# Fitting an antibody to the helices and acidic loop of a viral PadR protein

The most distinctive residue of this site was a tyrosine set among the aspartates and glutamates of a surface loop, beside a helical face bearing more tyrosines. The target was a viral protein containing the N-terminal domain of a PadR transcription regulator.

Target sequence: MRLIPQDWRELSALERDVLVGFAAHDEPTTTYQIYTEVNPEKDPNSVYKPARKLKEKGYLEQVAEGDENYEGDPVQITDKGRDLVKQAVVDPALKVK

Starting antibody Fv: VH: QVQLVQSGAEVKKPGSSVKVSCKASGGTLSVYPVSWVRQAPGQGLEWMGWIHIGELKTNYAQKFQGRVIITADESSNTAYMELNSLKSEDTAVYYCAKKEFDPSKPGEPLTGNETDIWGQGTMVTVSS VL: DIVLTQTPLSLPVSLGDQASISCRSSQSLLRSDGNNMLHWYLQKPGQSPKLLIYKASNRASGVPDRFSGSGSGTDFTLKISRVEAEDLGVYFCSQDLTRKSITFGAGTKLELK

Modelled complex:
């Protein structure tokens, strides 16, 4: 049984939710789209601030300019971010059912 | 309903700078871009740039690149436009404006008061 | 930059007349999603501009059905079926095909004869 990664434990609850939100997308998406999926009833900074912190930590990256869409620039989860989610969330040792 | 309230009129000398504020009430500025548009007396509308406060990203019209600085303060829900090296042809009314999209219908603009909200305008007069 | 050319620049009318305003773009405004990114605004004296029509043909909330927009690509038209006194002012077309270059037409002043 693997321990919960320390990098996961160091994320805030909102950072975890946002990172999982991006991990659910196979293609780049916008922070606005994640906001509508994860926390649309709350202050948008509940998603925009965590998303910026995840970029600073290397778990998310901007992949293009989003000039045609009002929703913002395309962002995707990095390999580093996806691996962290797999270790913490989808690993059978961490599942709760 | 979101309202945009701008700072008061200013009289400036050539070569100086002006900073106009745009404060939102009844909503947030973080989700959609805030644009700055100006209108010289008796003239048309001219887009200057925008800021996306949530993403901390700006884009400026080529004509104003290097002279305009658009910023925001998230804690006060306020956007700012600073125009440097003022000339008499910069005399204009300066507007902030924003669009919003209904979060339940991504990609469609909100209509009426929710999708295209303009501040009252700030007259900036540049004269010696 | 994409140039928008409005005609006429001045449109004198009597109340109850039909009015028609043209906006021609130097480039196609048809976006990859199939929307024409051309919008119409009315600015009354002393007021900020107000959105009338978005994406060529959609009326903004609260805009009377006497306003209609049509056109595609480079040629667009705003029609007012029966001009009322509150319709007087300056009409602008605007394009935002990309958010890096937003431009406006020079305006059409709708005024009484």
């Amino acid at each position: 049984m693997r321990l919960i990664p320390q990098d996961w434990r160091e994320l805030s609850a909102l950072e975890r939710d946002v990172l999982v939100g991006f991990a659910a997308h196979d293609e780049p998406t916008t922070t606005y789209q994640i906001y509508t999926e994860v926390n649309p009833e709350k202050d948008p900074n509940s998603v925009y601030k965590p998303a910026r912190k995840l970029k600073e930590k290397g778990y998310l990256e901007q992949v293009a300019e989003g000039d045609e869409n009002y929703e913002g620039d395309p962002v995707q989860i990095t390999d580093k971010g996806r691996d962290l989610v797999k270790q913490a969330v989808v690993d059978p040792a961490l599942k709760v059912k | 309903q979101v309202q945009l309230v701008q700072s008061g009129a200013e009289v400036k000398k050539p070569g100086s700078s002006v900073k106009v504020s745009c404060k939102a009430s009844g909503g947030t500025l973080s989700v959609y871009p805030v644009s700055w548009v100006r209108q010289a007396p008796g003239q048309g509308l001219e887009w200057m740039g925008w800021i996306h406060i949530g993403e901390l990203k700006t884009n400026y019209a080529q004509k104003f690149q290097g002279r305009v600085i658009i910023t925001a303060d998230e804690s006060s829900n306020t956007a700012y436009m600073e125009l440097n090296s003022l000339k008499s042809e910069d005399t204009a009314v300066y507007y902030c404006a924003k669009k919003e999209f209904d979060p339940s219908k991504p990609g469609e603009p909100l209509t009426g008061n929710e999708t295209d909200i303009w501040g009252q305008g700030t007259m900036v007069t540049v004269s010696s | 930059d994409i140039v928008l050319t409005q005609t006429p620049l001045s449109l004198p009318v009597s109340l109850g007349d039909q009015a028609s305003i043209s906006c021609r773009s130097s480039q196609s405004l048809l976006r990859s999603d199939g929307n024409n990114m051309l919008h119409w605004y009315l600015q009354k004296p002393g007021q900020s501009p107000k959105l009338l029509i978005y994406k060529a043909s959609n009326r903004a909330s609260g805009v009377p059905d006497r306003f209609s927009g049509s056109g595609s690509g480079t040629d667009f038209t705003l029609k007012i079926s029966r001009v009322e006194a509150e319709d007087l002012g300056v009409y602008f077309c605007s394009q935002d095909l990309t958010r890096k270059s937003i431009t406006f037409g020079a305006g059409t002043k709708l005024e009484l004869k």

Every structure here was computer-generated, and every effect on binding was predicted from those models rather than measured. Antibody residues carry H: or L: for the heavy or light chain and are numbered sequentially along each, not by an antibody scheme. Target residues have no prefix.

At the start, the light chain held the loop from Asp67 to that tyrosine, Tyr70. The heavy chain met the helices at Tyr32, Pro44, Tyr48 and Arg52, and paired H:Lys57 with Asp73.

## H:V31I and L:T98D

Owing to H:V31I and L:T98D, predicted binding changed little, if at all. The isoleucine rested on Tyr32 and Pro44 just as valine had, so its extra carbon found no new partner. L:Asp98 gave up threonine's marginal contact with Asp67, and L:Lys100 lost its salt bridge there. The starting design remained the running best.

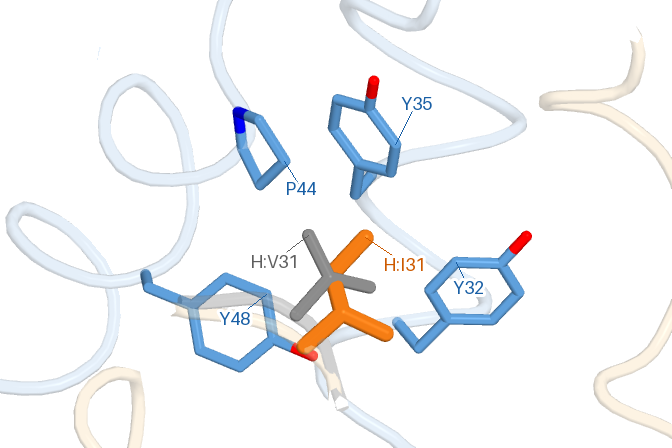
H:V31I near Tyr32, Tyr35, Pro44 and Tyr48, with the old side chain gray, the new one orange and target residues blue. Each close-up shows one of several predicted models, with close polar atoms joined by dashes; some don't hold up in repeat predictions, and the text doesn't count them.

## H:T115F

What H:T115F did to predicted binding was strengthen it greatly. Neither side chain made steady contact with the target, but elsewhere in CDR-H3, H:Phe101 settled against Tyr32 and Pro44, and the H:Pro106 backbone hydrogen-bonded to Tyr32. The new ring presumably acted indirectly by repositioning the loop. Although L:Asp96 lost a hydrogen bond to Tyr70, this mutant became the running best.

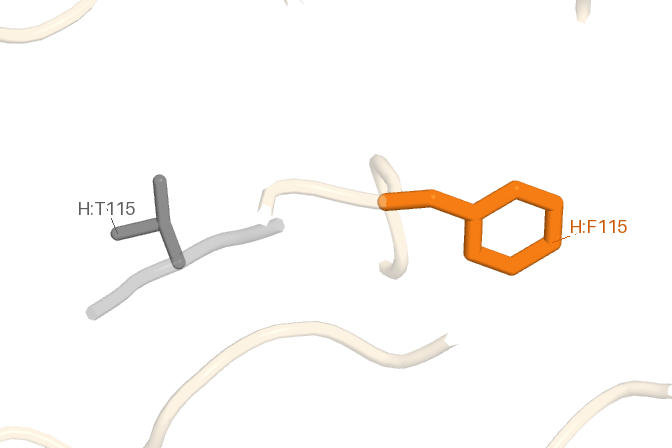
H:T115F, with the old binder overlaid on the new pose and no target residue near enough to draw.

## H:T28M, H:F101L and H:L110Y

Probably, as modelled, H:T28M, H:F101L and H:L110Y left the antibody binding far less tightly. The methionine gained packing against Asp43, but H:Leu101 no longer reached Pro44. H:Leu110 had spanned helix and loop, touching Tyr32, Tyr70 and Glu71, whereas tyrosine kept only Tyr70. This thinning of CDR-H3 contacts may explain the loss, and the mutant was dropped.

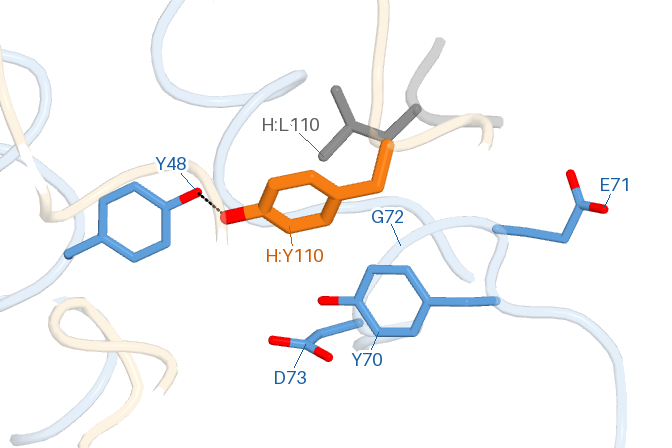
H:L110Y near Tyr48 and Tyr70 through Asp73, with the old binder overlaid on the new pose.

## H:N113G and L:K100R

Owing to H:N113G and L:K100R, the modelled complex weakened. Glycine, lacking a side chain, surrendered most of asparagine's contact with Tyr70. Arginine preserved lysine's salt bridge to Asp67 but not its packing. CDR-H3 also lost contacts with Tyr32 and Tyr35, perhaps because glycine loosened it. Neither mutation was kept.

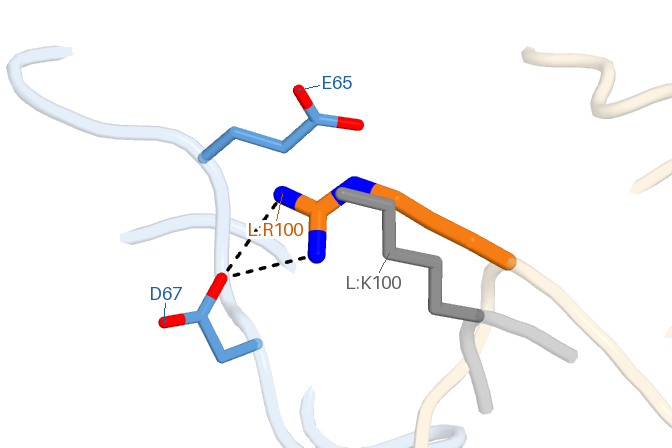
L:K100R beside Glu65 and Asp67.

## H:P106A and L:R31V

What H:P106A and L:R31V did to computed binding was leave it about as it was. Alanine kept Tyr35 but lost Pro40 and the backbone bond to Tyr32, while valine abandoned arginine's contacts with Glu68 and Tyr70. New contacts may have compensated, since the H:Gly107 backbone bonded to Tyr32 and H:Phe101 reached Tyr35. The running best was unchanged.

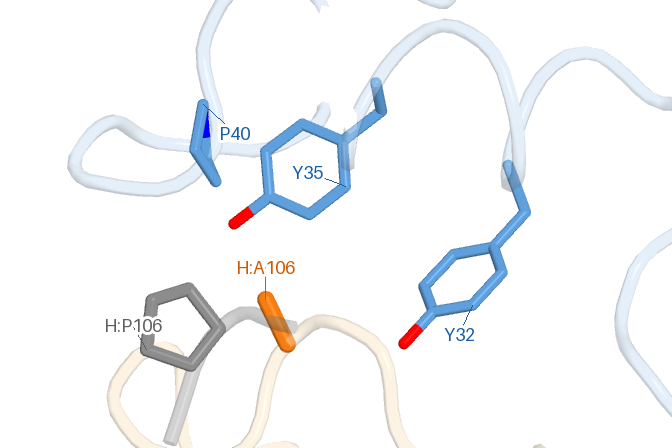
H:P106A beside Tyr32, Tyr35 and Pro40.

## H:S30M, H:P106I and L:R99Y

H:S30M, H:P106I and L:R99Y probably left the antibody binding more tightly, according to the prediction. Methionine traded serine's hydrogen bond to Asn45 for packing across Pro44, Asn45 and Tyr48. Isoleucine lost the backbone bond to Tyr32 but added Thr36 to Tyr35 and Pro40. Tyrosine lay along Asp67 through Tyr70, giving up arginine's salt bridge to Asp73. Broader nonpolar coverage of the helices plausibly helped, and all three mutations entered the running best.

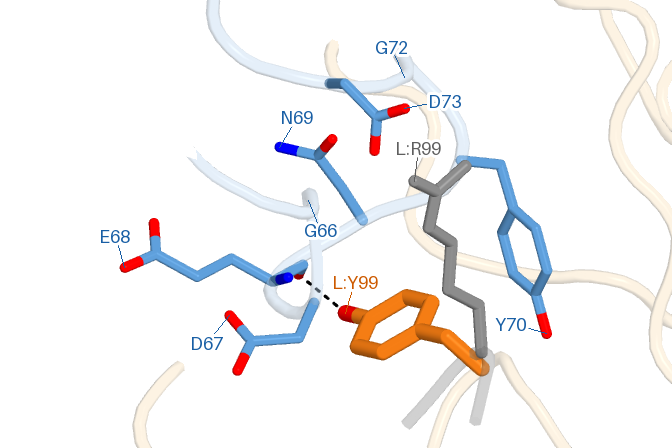
L:R99Y alongside Gly66 through Tyr70, Gly72 and Asp73.

## H:G54N and H:K57N

Owing to H:G54N and H:K57N, the complex was predicted to weaken sharply. In CDR-H2, H:Asn54 retained glycine's backbone bond to Arg52 and added contacts with Asn45 and Tyr48. The shorter, neutral H:Asn57, however, could not replace lysine's salt bridge to Asp73, and the antibody shifted on the target. Either lost charge or added bulk could have been responsible, and both mutations were discarded.

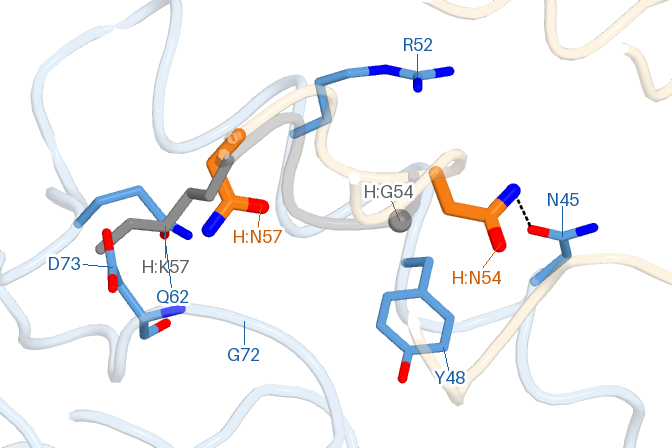
H:K57N and H:G54N near Asn45, Tyr48, Arg52, Gln62 and Asp73, with the old binder overlaid on the new pose.

## H:E55Y and H:L110V

What H:E55Y and H:L110V did to expected binding was weaken it severely. Tyrosine removed a negative charge beside Asp73 and hydrogen-bonded to Thr31, which looked favorable. The shorter valine, though, lost leucine's packing on Tyr70 and its backbone bonds to Tyr70 and Glu71. H:Tyr32 and L:Asp96 also lost contacts with Tyr70, suggesting that a poorer grip there outweighed the gains. The running best stood.

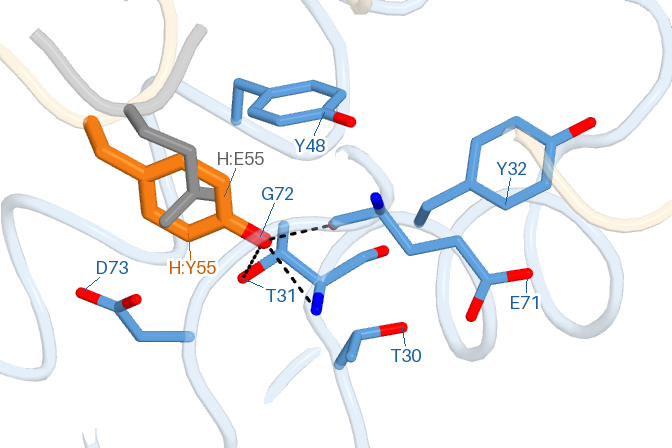
H:E55Y near Thr31, Tyr48, Gly72 and Asp73.

## H:M30S, H:Y32F and L:Y99R

Probably, H:M30S, H:Y32F and L:Y99R left the modelled antibody binding about as tightly. The restored serine bonded to Asn45 but missed Pro44, and the restored arginine recovered its bridge to Asp73. H:Phe32, without the hydroxyl, lost contact with Tyr70. This mutant was not adopted, but it hinted that the retained H:Ile106 mattered to the earlier gain, although H:Y32F clouded the comparison.

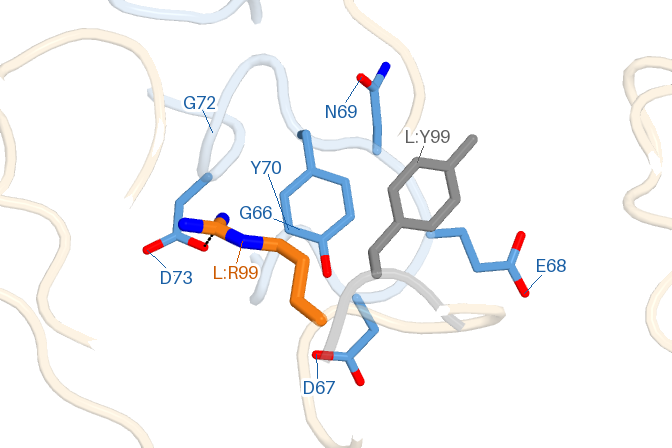
L:Y99R alongside Gly66 through Tyr70, Gly72 and Asp73.

## H:I53W and H:E55W

Owing to H:I53W and H:E55W, the computed complex became much weaker. H:Trp53 only grazed Arg52, as isoleucine had. Where glutamate had touched Tyr48 and Gly72, H:Trp55 bonded to Thr31 and spread over Tyr48, Ala51, Arg52, Lys55, Gln62 and Val75. Meanwhile H:Met30 lost Pro44, H:Glu74 lost Asn45 and H:Phe101 lost Tyr35, as though accommodating the rings disturbed the wider fit. Neither was retained.

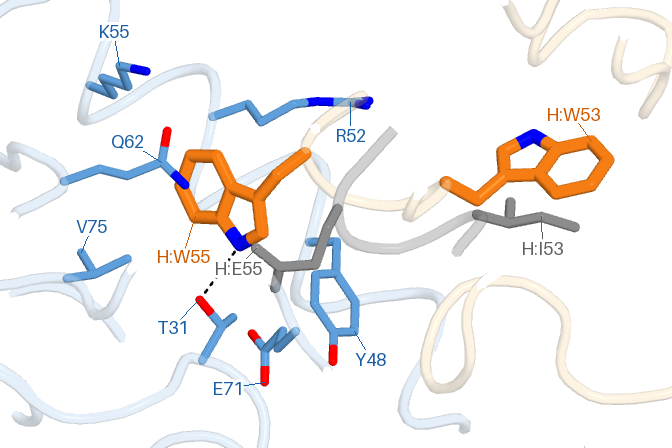
H:E55W and H:I53W near Thr31, Tyr48, Arg52, Lys55, Gln62 and Val75.

## H:V31F, H:G54A and H:E108N

What H:V31F, H:G54A and H:E108N did to predicted affinity was reduce it greatly. Phenylalanine added Tyr35 and Tyr48 to valine's contacts, alanine also met Tyr48, and H:Asn108 stayed peripheral like the glutamate before it. The antibody moved, with H:His52 and H:Glu55 both leaving Tyr48, so the added bulk may have displaced established partners. The mutant was set aside.

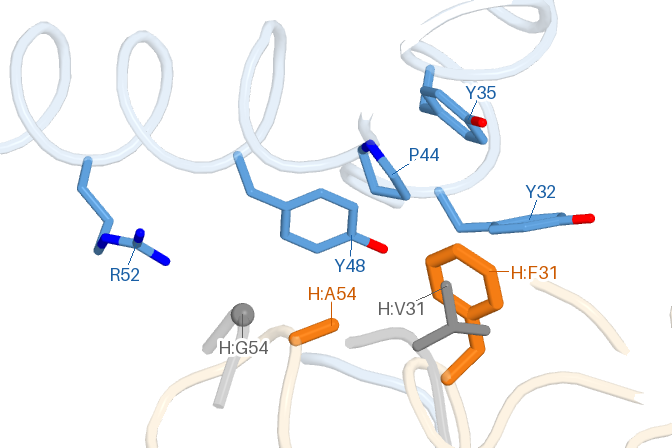
H:V31F and H:G54A beside Tyr32, Tyr35, Pro44, Tyr48 and Arg52.

## H:G54F, H:I106L and L:K100R

By the prediction, H:G54F, H:I106L and L:K100R probably left the antibody binding much less tightly. Phenylalanine reached Tyr48 but forfeited glycine's backbone bond to Arg52, a plausible source of the loss. The other changes looked milder: leucine kept isoleucine's partners and added Tyr32, while arginine preserved the bridge that lysine now made to Glu65. Nearby, L:Tyr99 slid from Glu68 and Asn69 toward Gly66. None of the mutations went forward.

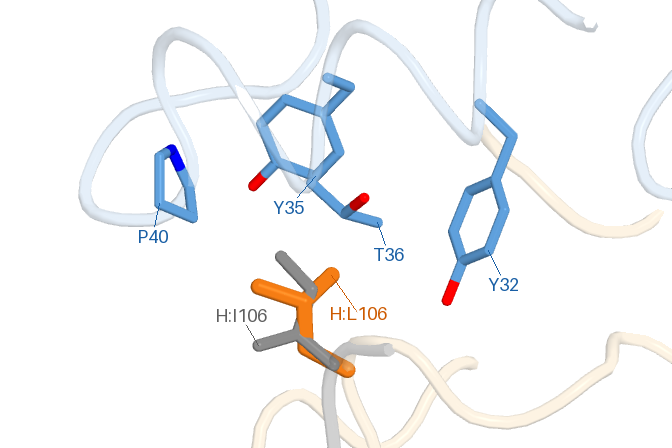
H:I106L beside Tyr32, Tyr35, Thr36 and Pro40.

## H:G107R and L:Y99R

Owing to H:G107R and L:Y99R, the modelled complex strengthened. H:Arg107 made no steady contact where glycine had brushed Tyr32 and Thr36. L:Arg99 exchanged tyrosine's bond to the Glu68 backbone for a backbone bond to Asp67 and a salt bridge to Asp73. Bridges also formed from H:Lys57 to Glu65 and from L:Arg31 to Glu68. Extra positive charge likely suited the acidic loop, but L:Y99R had brought no gain in different company, so the credit belonged to the pair. This became the running best.

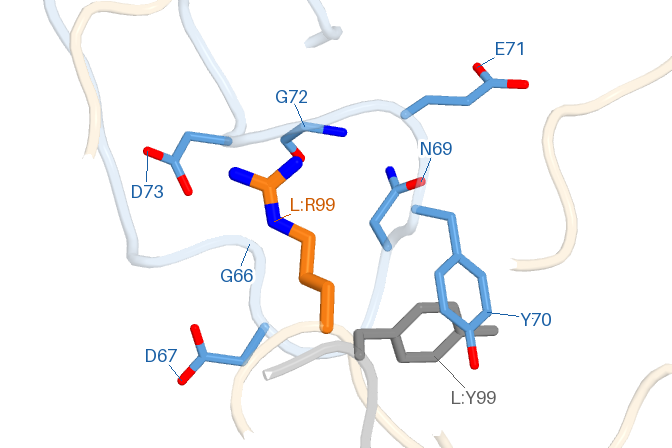
L:Y99R beside Gly66, Asp67 and Asn69 through Asp73.

## H:M30G, H:L110P and L:R31K

What H:M30G, H:L110P and L:R31K did to computed binding was weaken it drastically. Glycine lost nearly all of methionine's packing on Pro44, Asn45 and Tyr48. Lysine still bonded to the Glu68 backbone but lacked arginine's salt bridge and its contact with Tyr70. Proline kept leucine's packing partners, though the backbone bond moved from Glu71 to Tyr70. The losses may have added up, and the mutant was dropped.

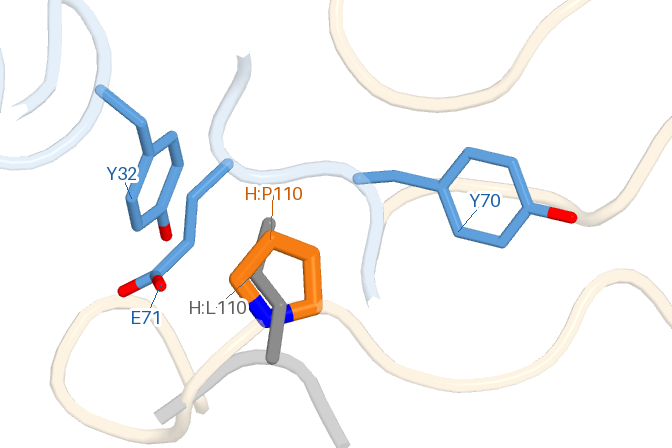
H:L110P among Tyr32, Tyr70 and Glu71.

## H:E55Q and H:L110F

Probably, H:E55Q and H:L110F left the antibody binding far less tightly, as computed. The glutamate had touched Gly72 and bonded to the Asp73 backbone, and the leucine had sat among Tyr32, Tyr70 and Glu71. The mutant could not be placed reliably on the target, so there were no trustworthy new contacts to explain the result. The running best was retained.

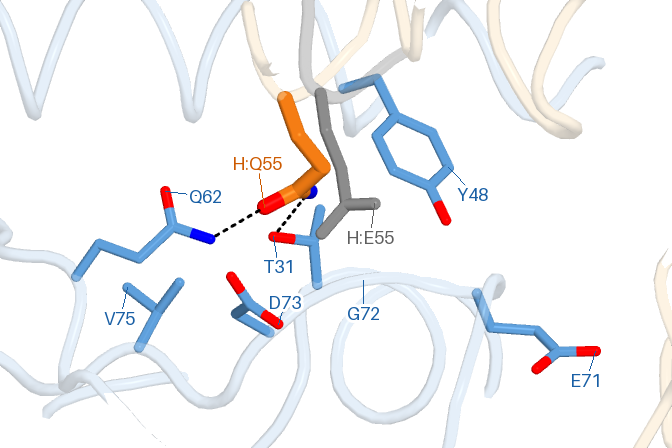
H:E55Q with Thr31, Tyr48, Gln62, Glu71 through Asp73, and Val75.

## H:H52R and H:K57R

Owing to H:H52R and H:K57R, the predicted complex weakened greatly. H:Arg52 gave up histidine's packing on Tyr48 to touch Gly72 and pair with Asp73, while H:Arg57 kept lysine's bridges to Glu65 and Asp73. Yet H:Leu110 and L:Arg31 both came off Tyr70. Additional charge pairing apparently could not repay the lost packing, and neither mutation was kept.

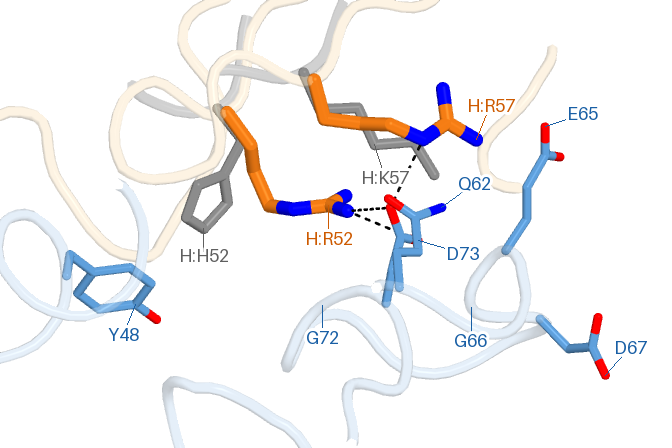
H:K57R and H:H52R near Tyr48, Glu65, Gly72 and Asp73.

## The design with H:S30M, H:P106I, H:G107R and H:T115F

The overall best carried these four heavy-chain mutations, with the light chain back at its starting sequence. Its interface was modelled with confidence, and it was predicted to bind far better than the starting design.

Final sequence: VH: QVQLVQSGAEVKKPGSSVKVSCKASGGTLMVYPVSWVRQAPGQGLEWMGWIHIGELKTNYAQKFQGRVIITADESSNTAYMELNSLKSEDTAVYYCAKKEFDPSKIREPLTGNEFDIWGQGTMVTVSS VL: DIVLTQTPLSLPVSLGDQASISCRSSQSLLRSDGNNMLHWYLQKPGQSPKLLIYKASNRASGVPDRFSGSGSGTDFTLKISRVEAEDLGVYFCSQDLTRKSITFGAGTKLELK

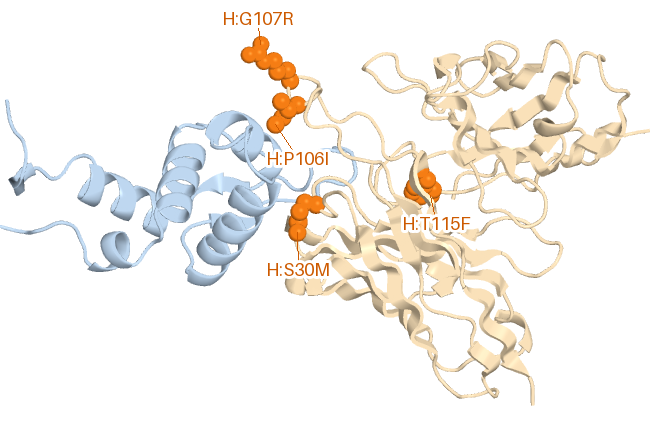
The whole final complex, with the target pale blue, the binder pale orange and side chains that differ from the start as orange spheres.

On the helices, the predictions favored nonpolar packing: H:Met30, H:Val31, H:Phe101 and H:Ile106 together covered Tyr32, Tyr35, Pro40, Pro44 and Tyr48. H:His52 also leaned on Tyr48, while the H:Gly54 backbone, H:Leu56 and acidic H:Glu74 held Arg52. The only mutation shown to help on its own placed an aromatic ring at H:115, without steady target contact.

At the acidic loop, they favored positive side chains at H:Lys57, L:Arg31 and L:Arg99. Tyr70 was enclosed by those two arginines, H:Leu110 and L:Met37, with hydrogen bonds from the CDR-L3 backbone.

They argued against replacing H:Gly54, H:Glu55, H:Lys57 or H:Leu110, even though the glutamate sat near a like charge. Every mutant altering one of these fared far worse, although always alongside other mutations. Added bulk in CDR-H2 repeatedly made new local contacts while established ones disappeared, so the predictions favored keeping that loop compact and preserving the packing around Tyr48 and Tyr70.